Side-chain requirements of a minibinder for a Comamonadaceae tetratricopeptide repeat protein

Target, a tetratricopeptide repeat protein from Comamonadaceae: MDPRAQKEAQLTEALNAYAEGQFDEAIVKLTPLADAPELPLTLQIKARKFMAFSHCAAGRPRPCRQQFELALEQDPTFQLTEAEKGHPVWGREFINARNAARSKRNTRKTS

Starting binder, 65 residues: MSEEEREELKEIKKALGRIFNELDELLSELMKKKKKSEKDKKIIEKLKELIIEVHKMIQEIRKML

The site spans three stretches of the target, each partly helix and partly loop: Tyr18 to Asp24, Cys56 to Arg60, and Ala83 to Trp90. From the binder's first helix, Asn21 hydrogen-bonds to target Tyr18 and Ala19, while Phe20 lies against target Ala57, His87, Val89 and Trp90. From its second helix, Lys48, Ile51 and Ile52 gather around target Pro88, and His55 meets target Cys56 and Ala57.

All structures and binding effects here are computed, and none has been tested by experiment. Each variant mutates the running best, initially the starting binder, and is compared with it.

1. Arg18Tyr with Asn21Leu produces a large predicted loss, and the starting binder is retained. Binder Arg18 originally rests on target Glu20, and binder Asn21 bonds to the backbone of target Tyr18 and Ala19. Leucine's side chain cannot make such bonds, but the variant has no reliably modelled binding mode, so the cause is uncertain.

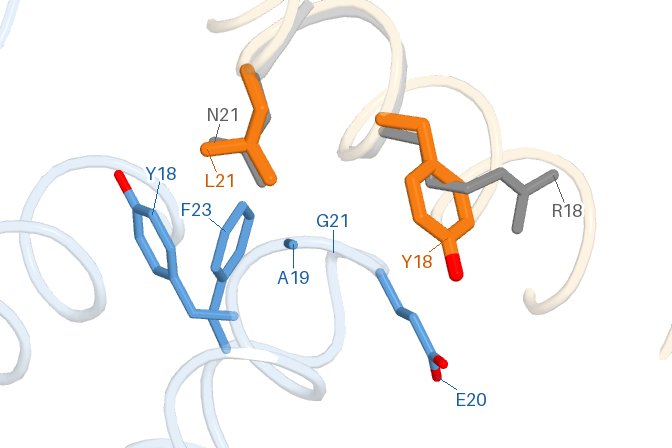
Asn21Leu and Arg18Tyr near target Tyr18, Ala19 and Glu20, with old side chains in gray, new ones in orange and target residues in blue. Only one of the repeated predictions is pictured each time, with dashes for its possible hydrogen bonds; the text follows the consensus of the predictions, so the two can differ.

2. With Asn21Trp and Lys48Thr, predicted affinity falls sharply, and neither is kept. A bulky ring replaces the amide that bonds to the target backbone, and a short side chain replaces the lysine lying on target Pro88. Either could be disruptive, and the complex is too uncertain to show which.

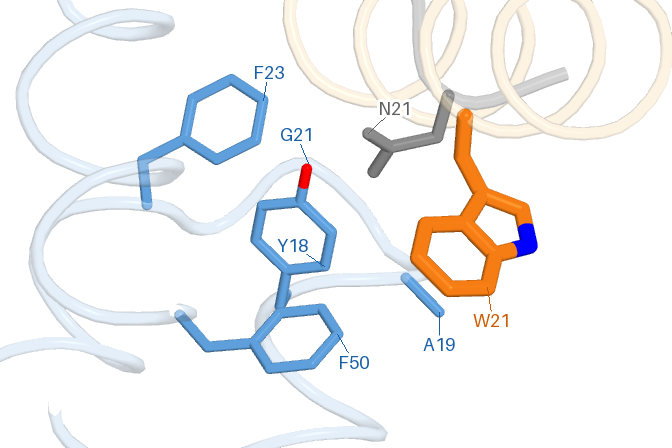
Asn21Trp near target Tyr18, Ala19 and Phe23.

3. Leu27Phe and Gln59Ser give a predicted gain and form the new running best. On the first helix, leucine only grazes target His87 and Pro88, whereas phenylalanine settles against target Gly86 and His87. On the second, serine largely withdraws from target Gly59. A flat ring covering the surface left open by a glycine is a plausible explanation, though the mutations are not tested separately.

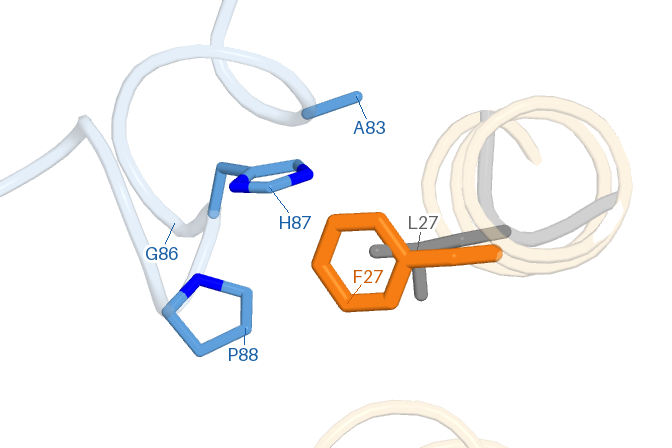
Leu27Phe beside target Gly86, His87 and Pro88.

4. Phe20Arg with Phe27Leu lowers predicted affinity greatly, so both phenylalanines stay. Arginine bonds to target Tyr18 and touches target Phe23, but abandons the patch formed by target Ala57, His87, Val89 and Trp90. Leucine keeps target His87 but not Gly86, and binder Asn21 and His55 lose bonds to the target backbone. The new polar contacts apparently cannot replace the aromatic packing.

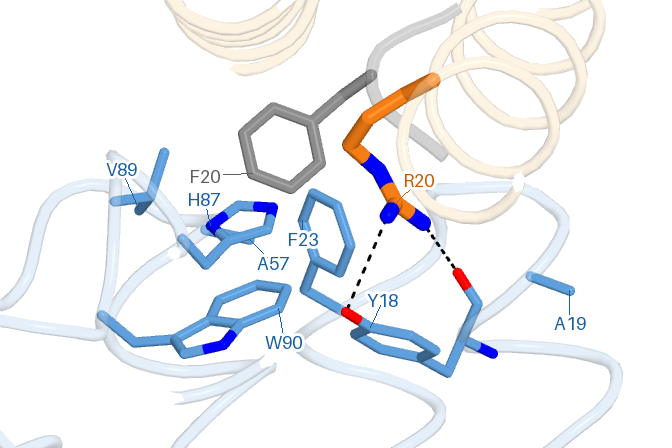
Phe20Arg among target Tyr18, Phe23, Ala57 and Trp90.

5. Predicted affinity falls with Ile51Val and Arg62Tyr, which are discarded. Valine still touches target Pro88. Tyrosine, near the end of the second helix, lies against target Asp24 and Ala58 and removes the like-charge pairing with target Arg60, but forfeits arginine's bonds to the backbone of target Ala58 and Gly59. Those bonds may not be decisive, since the smaller valine could also loosen the packing.

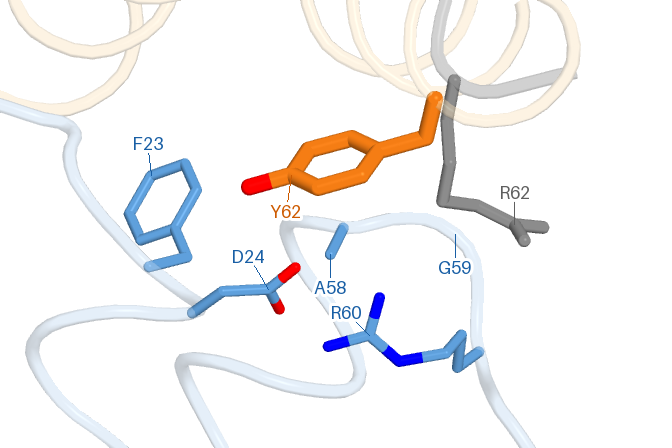
Arg62Tyr near target Asp24, Ala58 and Arg60.

6. Arg18Lys and His55Ser raise predicted affinity and are carried forward. Lysine lies on target Glu20 as arginine did. Serine gives up histidine's packing on target Ala57, Gly59 and Val89, but keeps the bond to the backbone of target Cys56 and adds another to that of Ala57. Binder Arg62 also gains a salt bridge to target Asp24. A small hydroxyl may let the second helix fit this stretch of backbone more comfortably.

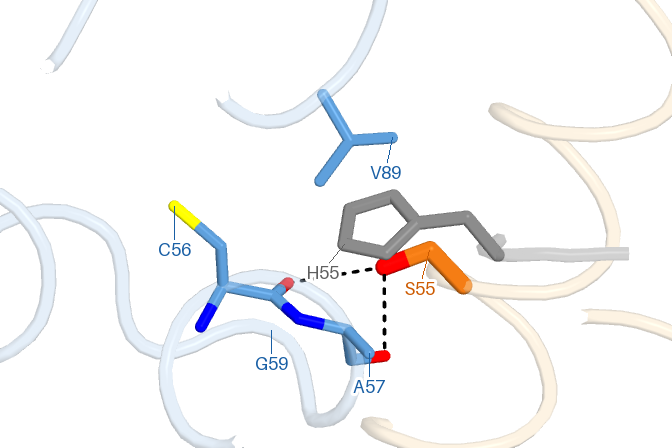
His55Ser beside target Cys56, Ala57, Gly59 and Val89.

7. Phe27Met with Ser59His leaves predicted affinity about level, and the running best stands. Phenylalanine by now covers target Gly86, His87 and Pro88, of which methionine retains only Pro88. Histidine adds packing on target Gly59, while binder Ser55 loses its bond to target Cys56. These changes may offset one another.

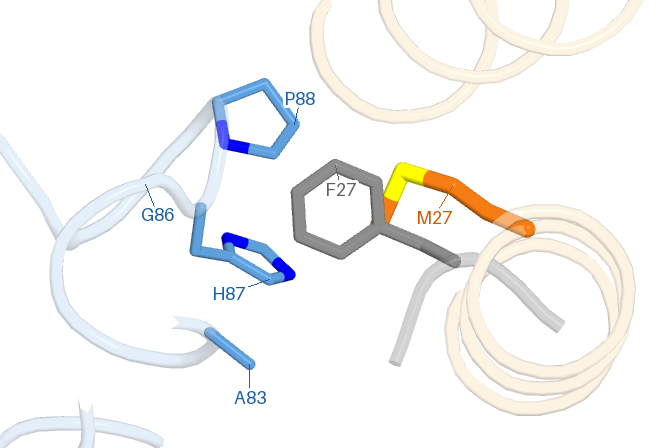
Phe27Met beside target Gly86, His87 and Pro88.

8. Asp24Glu and Ile58Trp bring a predicted loss and are dropped. The longer glutamate still touches target Trp90 but loses aspartate's hydrogen bond to target His87. Tryptophan keeps isoleucine's contact with target Phe23, reaches target Ala58 and bonds to the backbone of target Gly21. Binder Lys14, Asn21 and Ser55 lose contacts, however, suggesting that the larger side chains shift the helices.

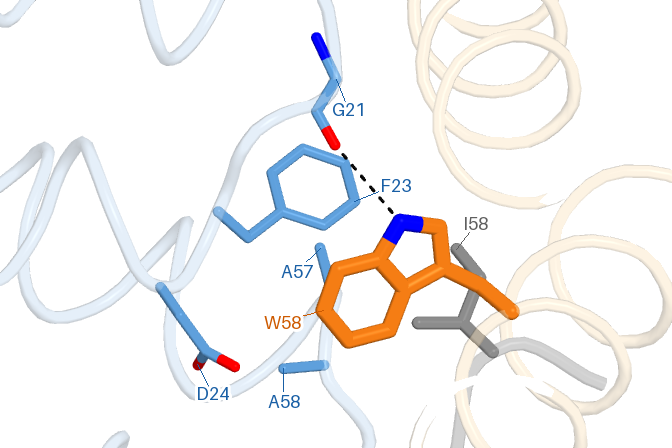
Ile58Trp near target Gly21, Phe23 and Ala58.

9. Lys14Tyr with Ile51Met makes little difference to predicted affinity and is not adopted. Tyrosine preserves the contact with target Gln22 and adds a hydrogen bond to target Glu25, while methionine extends from target Pro88 to His87. Binder Phe20 and Arg62 meanwhile lose packing on target Phe23 and Arg60, respectively, which may cancel any benefit.

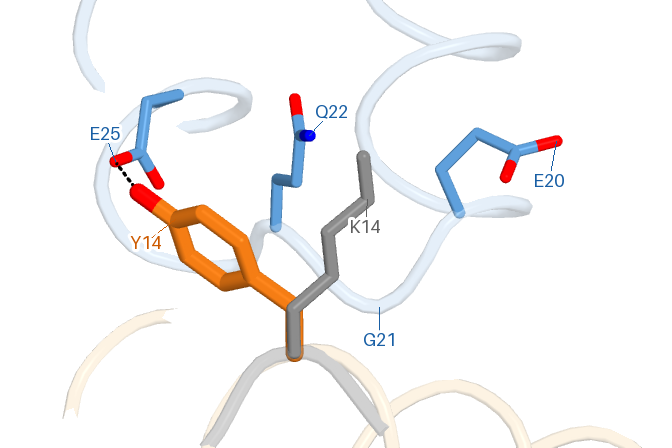
Lys14Tyr beside target Gln22 and Glu25.

10. Phe20Met, Phe27Trp and Ile58Val together cause a large predicted loss and are set aside. Tryptophan maintains the packing on target Gly86, His87 and Pro88 and bonds to the backbone of target Ala83, while valine trades target Phe23 for Ala58. Methionine merely brushes target Ala57, leaving the rest of phenylalanine's patch, including target Val89 and Trp90. As in variant 4, removal of binder Phe20 is the likeliest cause, though it is not isolated.

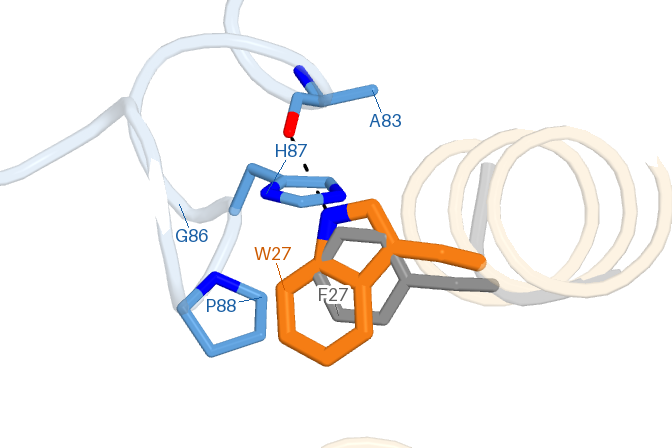
Phe27Trp beside target Ala83, Gly86, His87 and Pro88.

11. Predicted affinity is essentially unchanged by Asn21Val and Asp24Ser, so the running best remains. Valine replaces asparagine's backbone bonds with packing on target Tyr18 and keeps the contact with target Phe23. Serine reproduces aspartate's bond to target His87 and its contact with target Trp90. In this pairing, at least, the bonds from binder position 21 appear dispensable when a compact side chain takes their place.

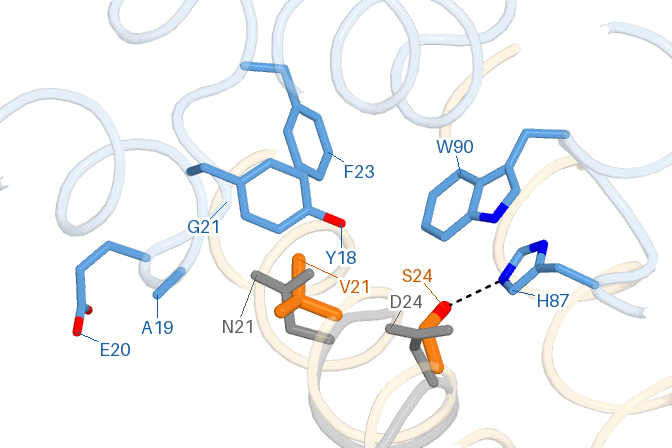
Asn21Val and Asp24Ser near target Tyr18, Phe23, His87 and Trp90.

12. Asn21Lys with Ile52Leu reduces predicted affinity and is not retained. Lysine lies along target Tyr18, Ala19 and Phe23 without bonding to the backbone, and leucine adds target Val89 to the existing Pro88 contact. Binder Lys14 and Lys18 lose their packing on target Gln22 and Glu20, so the long, charged replacement may displace this part of the first helix.

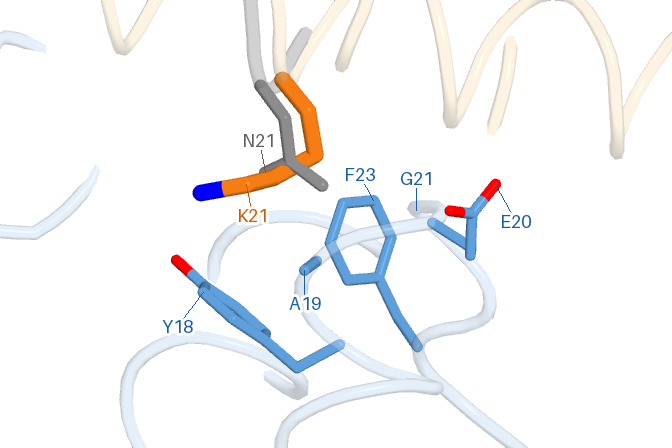
Asn21Lys beside target Tyr18, Ala19 and Phe23.

13. Lys48Gln and Ser55Tyr send predicted affinity steeply down, and both are discarded. Glutamine touches target Pro88 as lysine did. Tyrosine lies against target Gly59 and Val89 but loses serine's bonds to the backbone of target Cys56 and Ala57. Together with variant 6, this suggests that a ring is too bulky at binder position 55, although a contribution from position 48 cannot be excluded.

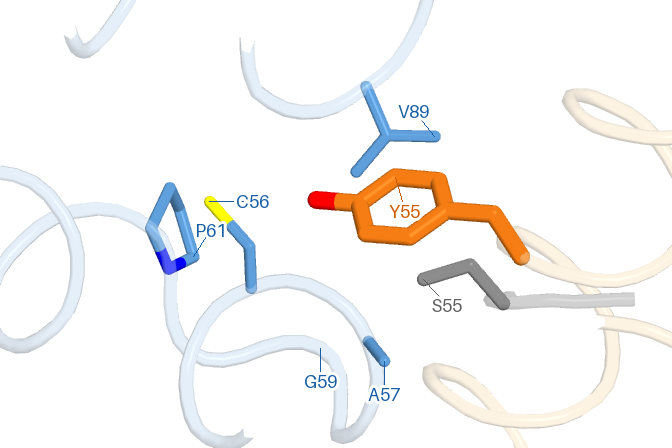
Ser55Tyr near target Cys56, Ala57, Gly59 and Val89.

14. Asp24Ser, Leu26Gln and Val54Ala yield a predicted gain and become the running best. Serine keeps the bond to target His87 but no longer packs on target Trp90. Binder positions 26 and 54 make no lasting target contact before or after. Binder Phe20 exchanges target Phe23 for His87, and binder Arg62 loses its salt bridge. These contacts do not explain the gain, and Asp24Ser brought none when paired with Asn21Val.

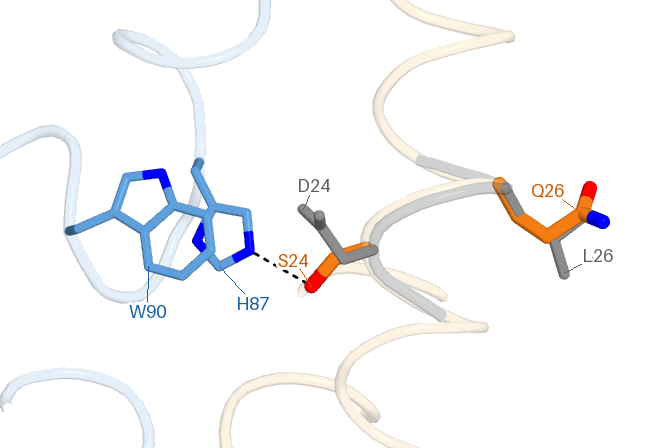
Asp24Ser and Leu26Gln, shown with target His87 and Trp90.

15. Met31Val with Lys32Val is about neutral for predicted affinity and is not carried forward. Late in the first helix, Val31 rests on target Ala83 as methionine did, and Val32, like lysine, only skims it. This edge of the interface seems tolerant of shorter side chains.

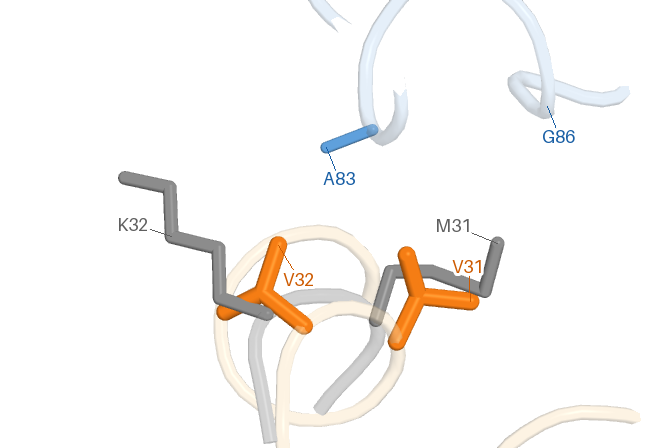
Met31Val and Lys32Val near target Ala83 and Gly86.

16. A predicted loss follows Asn21Asp and Ile52Met, and neither is kept. Methionine still lies on target Pro88. Aspartate touches target Tyr18 but loses asparagine's backbone bonds and its contact with target Phe23, and binder Lys13, Phe27 and Ser55 also lose contacts. A carboxylate cannot donate hydrogen bonds to backbone carbonyls, and its charge may be less easily accommodated here than valine's nonpolar surface.

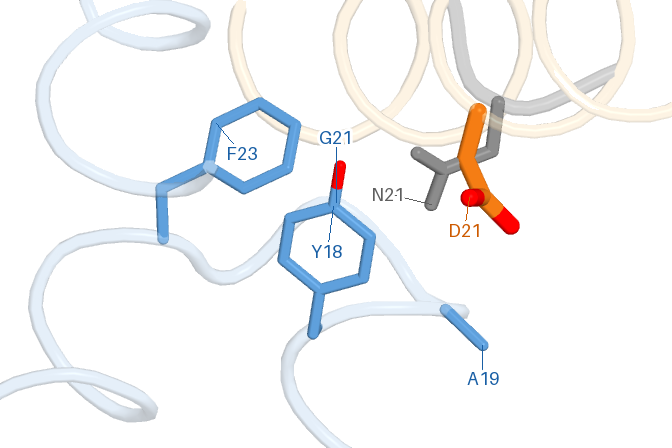
Asn21Asp near target Tyr18, Ala19 and Phe23.

17. Lys18Glu and Arg62Pro leave predicted affinity much the same, and the running best holds. Glutamate still touches target Glu20 but loses the salt bridge that lysine now makes. Proline makes no steady target contact, removing both the bond to target Ala58 and the like-charge pairing with target Arg60. New packing by binder Phe20 and Ile58 on target Phe23, and by binder Lys63 on target Asp24, may compensate.

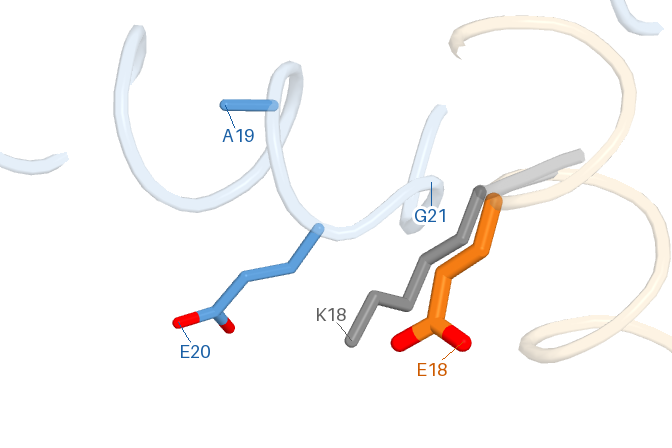
Lys18Glu beside target Ala19, Glu20 and Gly21.

The best design overall is variant 14, which carries Arg18Lys, Asp24Ser, Leu26Gln, Leu27Phe, Val54Ala, His55Ser and Gln59Ser. Its interface is modelled with confidence, and its predicted affinity is far above that of the starting binder.

Final binder: MSEEEREELKEIKKALGKIFNELSEQFSELMKKKKKSEKDKKIIEKLKELIIEASKMISEIRKML

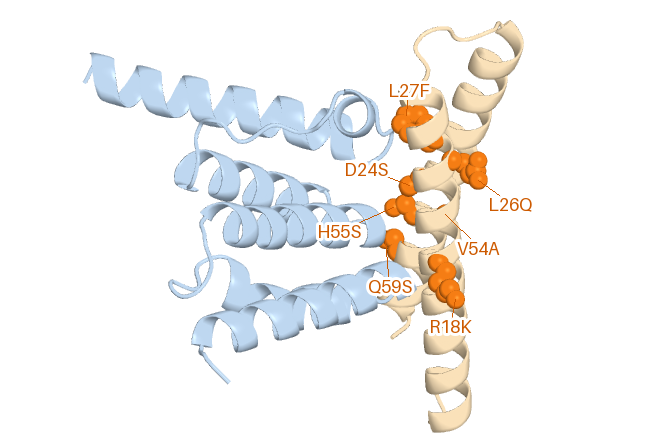
The whole final complex, with the target in pale blue, the binder in pale orange and the side chains that differ from the start as orange spheres.

Because the mutations come in groups, preferences at single positions remain inferences. The predictions favor phenylalanine at binder position 20, against target Ala57, His87, Val89 and Trp90, and at position 27, over target Gly86 to Pro88, where methionine may be tolerated. They favor small polar side chains beside these rings: serine at 55 for the backbone of target Cys56 and Ala57, serine or aspartate at 24 for target His87, and asparagine at 21 for the backbone of target Tyr18 and Ala19, with valine a possible alternative. Binder Lys48, Ile51 and Ile52 complete the packing around target Pro88, and no variant altering them brings a predicted gain. Binder positions 14, 18, 31, 32 and 62 accept some substitutions with little predicted effect.

The changes to avoid, on these predictions, are replacing binder Phe20, placing larger or charged residues at 21, and putting a ring at 55. Glutamate at 24 combined with tryptophan at 58 is also disfavored. Added contacts bring little predicted benefit on this target when they come at the expense of the central aromatic packing and the close fit to the backbone.